The target is a DUF4183 domain-containing protein from Bacillaceae.

Target sequence: MERKKHDITKESRPRLMLPEIGRVEKWFKLSQKVNVTQFCTQSDGKKRVYNNKDAVIDHSTSMILDPCYVSYINLFVNGVLQPATLYEVKRGVLILKSADVPAKHVPLILQFIKIEP

Starting antibody Fv, numbered sequentially along each chain: VH: QLQLQESGPGLVKPSETLTLTCTVSGGSVSSEDDAWVWIRQPPGKGLEWIGHITALESTNYNPSLKSRVTVSVDTSKNQFSLKLNSVAATDTALYYCARERSSKKRKNYLIWGQGTLVTVSS VL: QSALTQPASVSGSPGQSITISCTGTSSNIGGFFPVSWYQQHPGKAPELMIYKDSERPSGVSDRFSGSKSGNTASLTISGLQAEDEADYYCSSLTIFDRWVFGGGTKLTVL

The predicted pose of the binder on its target:
């Protein structure tokens, strides 16, 4: 929904114009400040618990952050977004809870997003 | 009230291993809200973070020291420890243990022990 | 070369207000993490003065206040007193799960 929703952001009629654009510009200028980092690692085909030592440094822009500092978290396994019920994040620790572990060398990307007012 | 007390040798010879222990009283090293931190201060200089360990035993270390440092917890003695291998004169410093609060309220701050001076000399 | 930049020294007269700055980056105080401030008297351990950018722990005088805007945090001491003469350090966690400290500021009360 960035594209929208609450949706309302999508406005509803023929416009215009000029002066009303000032109000629309205010809405765009009120966008939140967003910080994004990622922790990247690779599966060994066996383990479910990952820590900061597992980072692929060249591809990671952060370690495994404490969830209390972020707005939300995404986990990608081989590029596929995982439901939150399939993993747990604590400071410096990622725990996979899925029935199967990812195959060896499969990339794991844990993305941290903070949206500030 | 929580108290932290550093203990260990005051003098260590070059190339040997420094081991320091921090005894925690008035709280538990197993608390999920806390991390346990080692910091040092060379004479007349500023504060340098060495490393820390969380309740889940997740560790992280200063990159300049990473190959030489181990931080660990002994829950039976309510202690956490610093091991620094292959010390040199540049490792002479006041060594502090500290409690970091990592609660949902984001009280991310340090409560310090009294410090113990370690001198590395032949 | 501290990850957080502080002035080396500041001074003020009794009763005046002074401000100590602490400048970081988006990887620490400018992004995810709050700043904390510590006072260190000679021969003593650092003591917490401000956490969570602007919060005072119990027992710290309301003469101490903290603020943060962008990448810069400030510690302000009003009604300066002789016992405020000490070293002051700012600190935060970073996105690499490391603690960083400012280089410290020596406050002199003239």
């Amino acid at each position: 929904m960035e594209r929208k929703k609450h949706d309302i952001t999508k406005e509803s009629r023929p416009r215009l114009m000029l002066p009303e654009i000032g109000r629309v510009e205010k809405w765009f200028k009120l966008s939140q400040k967003v910080n994004v980092t990622q922790f990247c690692t690779q599966s060994d085909g066996k383990k479910r618990v990952y820590n900061n030592k597992d980072a692929v440094i060249d591809h990671s822009t952060s370690m495994i952050l404490d969830p209390c500092y972020v707005s939300y978290i995404n986990l990608f396994v081989n590029g596929v977004l995982q439901p939150a019920t399939l993993y747990e994040v604590k400071r410096g620790v990622l725990i996979l809870k899925s029935a199967d572990v990812p195959a060896k060398h499969v990339p794991l990307i844990l993305q941290f997003i903070k949206i500030e007012p | 009230q929580l108290q932290l007390q550093e203990s260990g040798p005051g003098l260590v010879k070059p190339s040997e291993t420094l081991t320091l222990t921090c005894t925690v009283s008035g709280g538990s090293v197993s608390s999920e809200d806390d991390a346990w931190v080692w910091i040092r201060q060379p004479p007349g200089k500023g504060l340098e973070w060495i490393g820390h360990i969380t309740a889940l035993e997740s560790t992280n270390y200063n990159p300049s020291l990473k190959s030489r440092v181990t931080v660990s917890v002994d829950t039976s003695k309510n202690q956490f420890s610093l091991k620094l291998n292959s010390v040199a004169a540049t490792d002479t410093a006041l060594y502090y243990c500290a409690r970091e609060r990592s609660s949902k309220k984001r009280k991310n701050y340090l409560i310090w022990g009294q410090g113990t001076l370690v001198t590395v000399s032949s | 070369q501290s990850a957080l930049t502080q002035p080396a020294s500041v001074s003020g007269s009794p009763g005046q207000s002074i401000t100590i700055s602490c400048t970081g980056t988006s990887s620490n105080i400018g992004g995810f993490f709050p700043v904390s401030w510590y006072q260190q008297h000679p021969g003593k351990a650092p003591e917490l003065m401000i956490y969570k950018d602007s919060e005072r722990p119990s027992g710290v005088s309301d003469r101490f206040s903290g603020s943060k805007s962008g990448n810069t945090a400030s510690l302000t001491i009003s009604g300066l007193q002789a016992e405020d003469e000490a070293d002051y350090y700012c600190s935060s966690l970073t996105i690499f799960d490391r603690w960083v400290f400012g280089g410290g500021t020596k406050l002199t009360v003239l």

All structures and changes in binding described here are computed predictions, not measurements.

The first step is heavy-chain H52W, replacing a CDR-H2 histidine that hydrogen-bonds to target Arg91. The mutation is predicted to be neutral, so the starting design remains the reference, the best design so far and the basis for the next step. Tryptophan rests against the arginine instead, while a heavy-chain hydrogen bond appears elsewhere and some light-chain contacts disappear. These changes may roughly cancel.

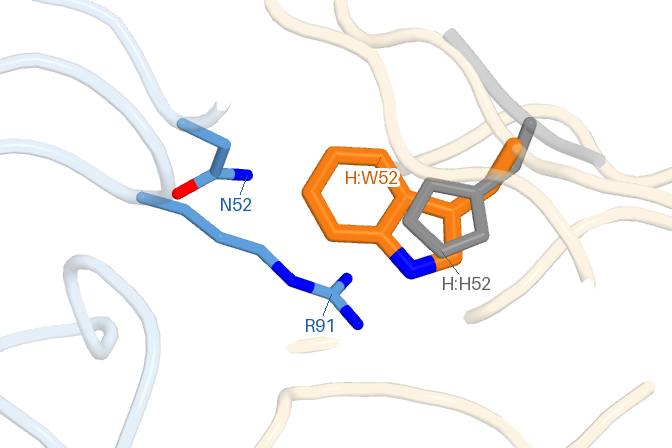
Heavy-chain H52W beside target Asn52 and Arg91, with the old side chain gray, the new one orange and target residues blue. Each close-up shows one of several predicted models, with close polar atoms joined by dashes; the text follows the consensus of the predictions, so the two can differ.

Next, heavy-chain H52A and E100D alter two partners of target Arg91: the same histidine and a CDR-H3 glutamate that forms a salt bridge with it. Predicted affinity falls, and both are discarded. Alanine makes no lasting contact, while the shorter aspartate keeps the bridge. The cost could come from the missing hydrogen bond or from poorer bridge geometry.

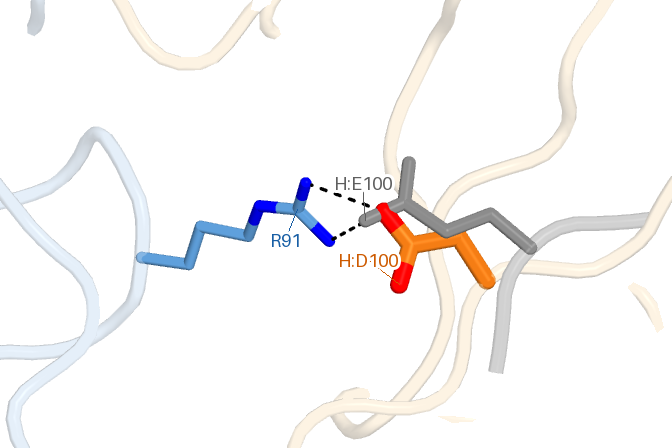
Heavy-chain E100D with target Arg91.

Light-chain L93I changes a CDR-L3 leucine that only grazes target Tyr69 and Arg91. It is predicted to be deleterious and is dropped. Isoleucine brushes just the arginine, and light-chain Phe32 and Asp97 lose hydrogen bonds to the target. Branching closer to the backbone may disturb the neighbouring loops.

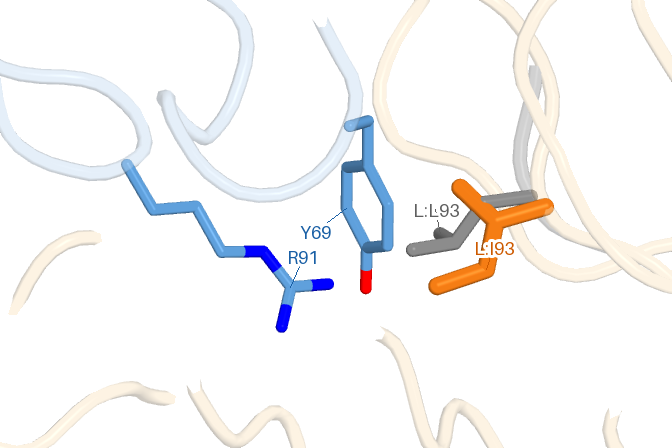
Light-chain L93I near target Tyr69 and Arg91.

Heavy-chain N60I comes paired with light-chain F96N. The asparagine has no stable target contact, whereas the phenylalanine lies along target Thr61, Ser62 and Met63. Predicted affinity hardly moves, and the reference stands. The new isoleucine meets target Asn52, but the smaller, polar light-chain Asn96 gives up most of the ring's packing, so a gain may be masking a loss.

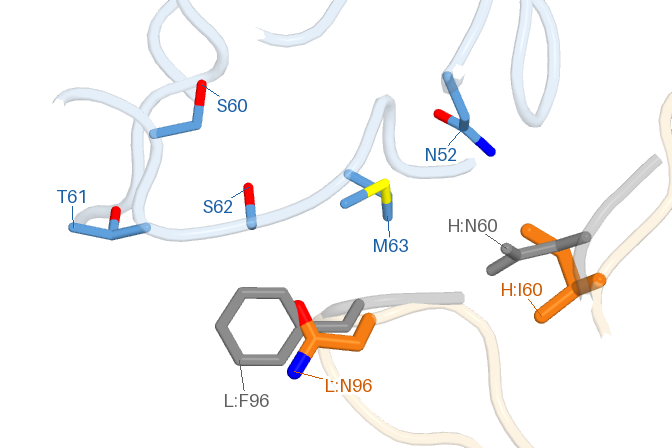
Light-chain F96N and heavy-chain N60I with target Asn52 and Ser60 through Met63.

In CDR-H2, heavy-chain A55V and S58N replace an alanine with no regular partner and a serine that touches target Gly92 and hydrogen-bonds to its backbone. The pair is predicted to be beneficial and enters the reference. Valine reaches target Lys90, taking over from heavy-chain Leu56, while asparagine only skims the surface. Added nonpolar bulk may help, but the contacts do not clearly explain the gain, and neither mutation can be credited alone.

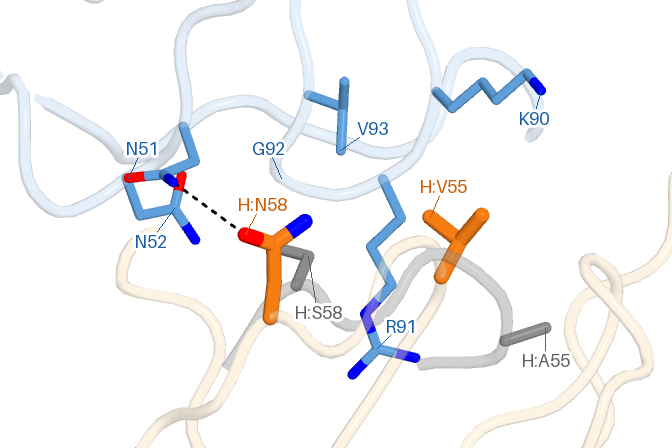
Heavy-chain S58N and A55V among target Asn51, Asn52 and Lys90 through Val93.

Heavy-chain T54Y enlarges a threonine that sits against target Arg91. Predicted affinity rises, and the mutation is kept. Tyrosine covers target Arg91 and Gly92 and hydrogen-bonds to target Asn52. Heavy-chain Leu56, Glu57 and Asn58 also gain hydrogen bonds along target Asn51 to Lys53, although heavy-chain His52 loses its bond and Val55 its packing. The long, polar-tipped ring probably settles CDR-H2 across both stretches of the target.

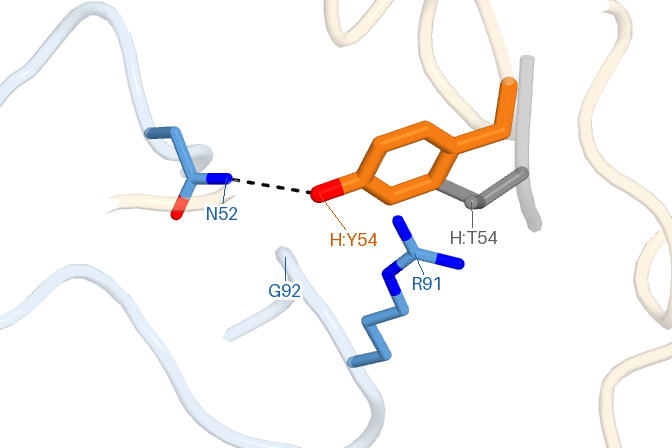
Heavy-chain T54Y with target Asn52, Arg91 and Gly92.

The following step combines light-chain F33Y and I95L. The phenylalanine contacts target Tyr69; the isoleucine touches target Thr37 and shares a backbone hydrogen bond with target Met63. Together the mutations are predicted to be advantageous, and both carry forward. The old contacts persist, while tyrosine adds packing against target Leu65 and Asp66 and a hydrogen bond to the latter's backbone. Leucine extends to target Ser62 and Leu65, and light-chain Phe32 and Phe96 broaden their contacts. An added hydroxyl and a shifted branch seem to refine the fit, though their shares are unknown.

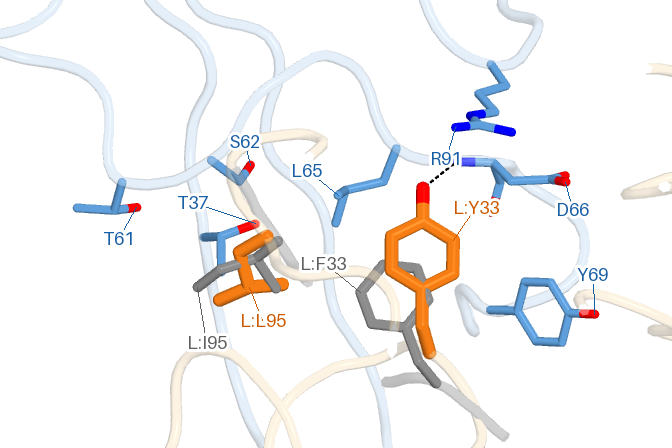
Light-chain I95L and F33Y with target residues including Thr37, Ser62, Leu65, Asp66 and Tyr69.

Light-chain Y33R and D97T then replace that tyrosine and an aspartate that salt-bridges target Arg91, hydrogen-bonds to target Asn52 and touches target Met63. Predicted affinity falls sharply, leaving the reference unchanged. The variant cannot be placed reliably on the target, so its contacts are unknown. Removing a fitted ring and a negative charge while adding a positive one plausibly undermines this patch.

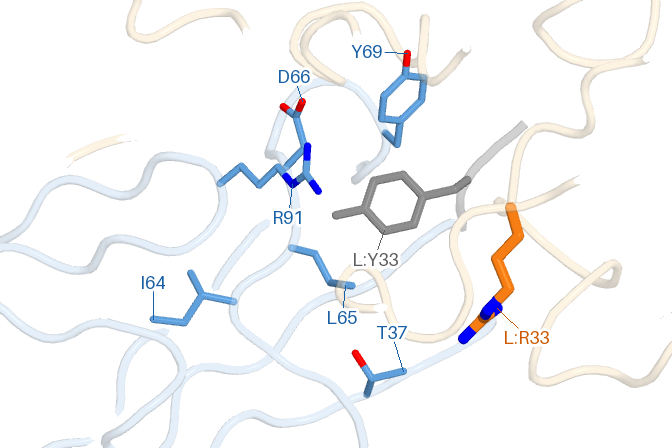
Light-chain Y33R, laid onto the earlier design's pose, near target Leu65, Asp66, Tyr69 and Arg91.

Heavy-chain H52D and Y54T change a histidine now only just reaching target Arg91 and the tyrosine spanning target Asn52, Arg91 and Gly92. This combination is predicted to be damaging and is set aside. Neither new residue holds a contact, and CDR-H2 loses backbone hydrogen bonds to target Asn51 and Lys53. That fits the tyrosine's proposed anchoring role, although the aspartate may also contribute.

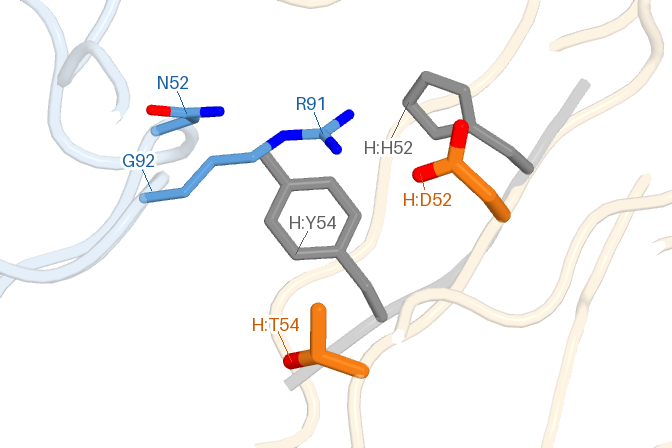
Heavy-chain Y54T and H52D beside target Asn52, Arg91 and Gly92.

Heavy-chain R106I is tried with light-chain L95Y. The arginine's backbone hydrogen-bonds to target Tyr69, and the leucine nestles among target Thr37, Ser62 and Leu65. The pair is predicted to be deleterious and is not kept. Isoleucine loses the hydrogen bond, whereas tyrosine preserves the leucine's contacts. A shifted CDR-H3 backbone is one possible cause, and the ring's bulk another.

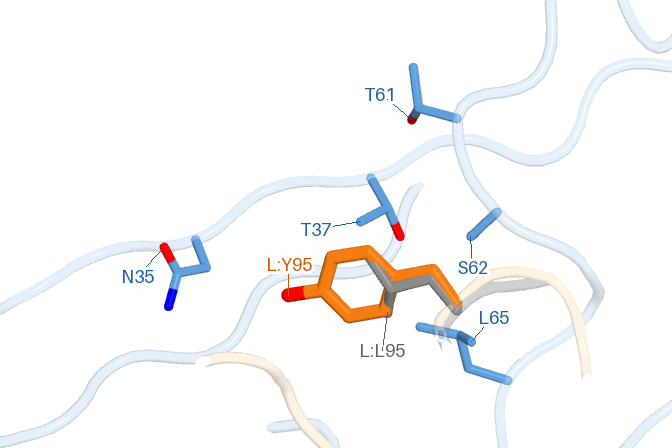
Light-chain L95Y among target Asn35, Thr37, Thr61, Ser62 and Leu65.

In CDR-H1, heavy-chain E32Y replaces a glutamate salt-bridged to target Lys90. The mutation is predicted to be tolerated, without displacing the reference. Tyrosine finds no steady partner, suggesting that the bridge adds little, as is common for charge pairs exposed to water.

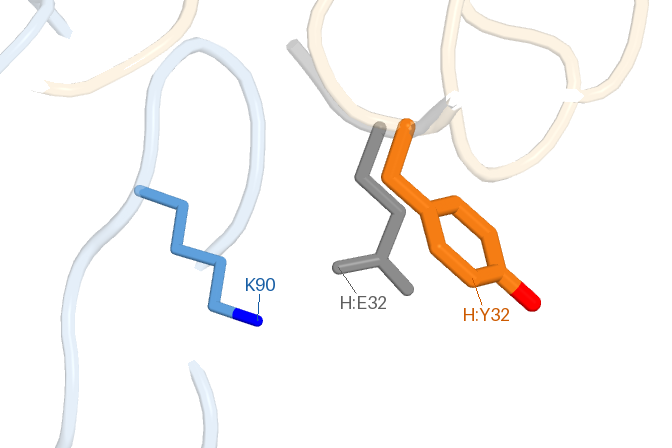
Heavy-chain E32Y with target Lys90.

Heavy-chain R106Y and light-chain L95W revisit the arginine bonded to target Tyr69 and the leucine against target Thr37, Ser62 and Leu65. Predicted affinity falls, so neither is adopted. The heavy-chain backbone bond again disappears. Tryptophan also misses target Leu65, and light-chain Phe32 leaves target Phe112 and Ile113, hinting at crowding. Because the two positions change together both times, their effects cannot be separated.

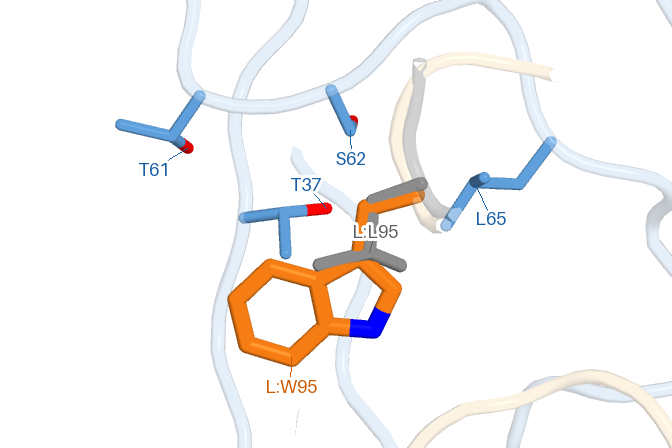
Light-chain L95W with target Thr37, Thr61, Ser62 and Leu65.

Heavy-chain E57R and N108D alter a glutamate whose backbone hydrogen-bonds to target Lys53 and an asparagine that holds target Tyr69 through packing and hydrogen bonds. The step is predicted to be severely damaging and is rejected. Arginine makes no stable contact, and its CDR-H2 neighbours lose bonds to target Asn51 and Asn52. Aspartate stays on target Tyr69 but loses its backbone bond and lies near target Asp66. Charge repulsion is conceivable at either site.

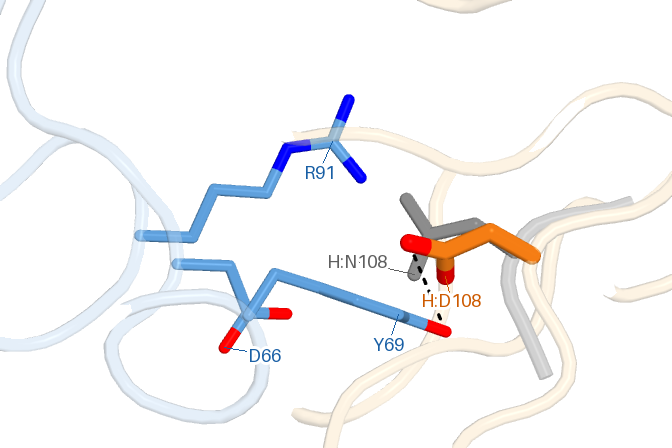
Heavy-chain N108D, from the paired mutations, near target Asp66, Tyr69 and Arg91.

Heavy-chain N108D is now made alone, changing the same partner of target Tyr69. It is predicted to be neutral, and the reference holds. Aspartate still leans on that tyrosine, without the hydrogen bonds and close to the like charge of target Asp66. The previous large loss therefore probably reflects heavy-chain E57R, perhaps repelled by target Lys53, or the two mutations acting together.

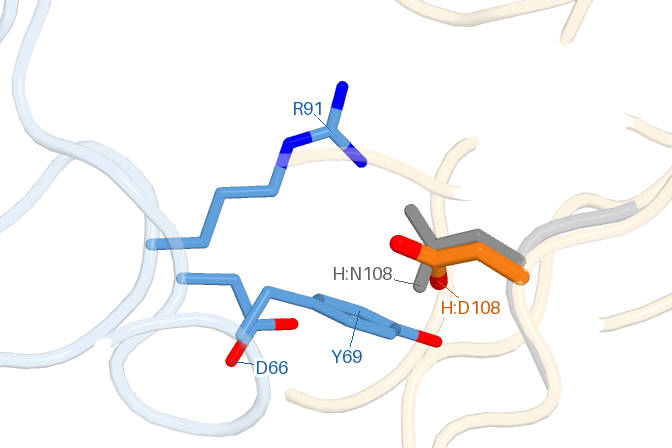
Heavy-chain N108D alone, with target Asp66, Tyr69 and Arg91.

The best design overall carries heavy-chain T54Y, A55V and S58N with light-chain F33Y and I95L. It is predicted to bind far better than the start, with a confidently modelled interface.

Final sequence: VH: QLQLQESGPGLVKPSETLTLTCTVSGGSVSSEDDAWVWIRQPPGKGLEWIGHIYVLENTNYNPSLKSRVTVSVDTSKNQFSLKLNSVAATDTALYYCARERSSKKRKNYLIWGQGTLVTVSS VL: QSALTQPASVSGSPGQSITISCTGTSSNIGGFYPVSWYQQHPGKAPELMIYKDSERPSGVSDRFSGSKSGNTASLTISGLQAEDEADYYCSSLTLFDRWVFGGGTKLTVL

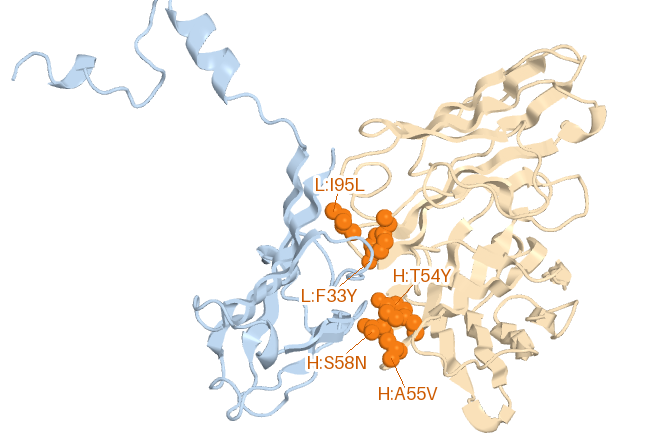
The whole final complex, with the target pale blue, the antibody pale orange and side chains that differ from the start as orange spheres.

The predictions favor rings that both pack and hydrogen-bond: tyrosine at heavy-chain 54, spanning target Asn52, Arg91 and Gly92, and tyrosine at light-chain 33, against target Leu65, Asp66 and Tyr69. The latter is favored together with a medium-sized aliphatic leucine at light-chain 95, and heavy-chain Val55 and Asn58 are likewise supported as a pair. Light-chain Phe32 and Phe96 supply broad aromatic packing, acidic heavy-chain Glu100 and light-chain Asp97 pair with target Arg91, and the backbone of heavy-chain 106 to 108 holds target Tyr69.

The predictions argue most strongly against light-chain Y33R with D97T and against heavy-chain E57R, at least alongside N108D. They also disfavor isoleucine at light-chain 93, shrinking the heavy-chain side chains around target Arg91, and combining a large ring at light-chain 95 with replacement of heavy-chain Arg106. Heavy-chain 32, 52 and 108 each accept the one mutation tried alone there, with no predicted gain.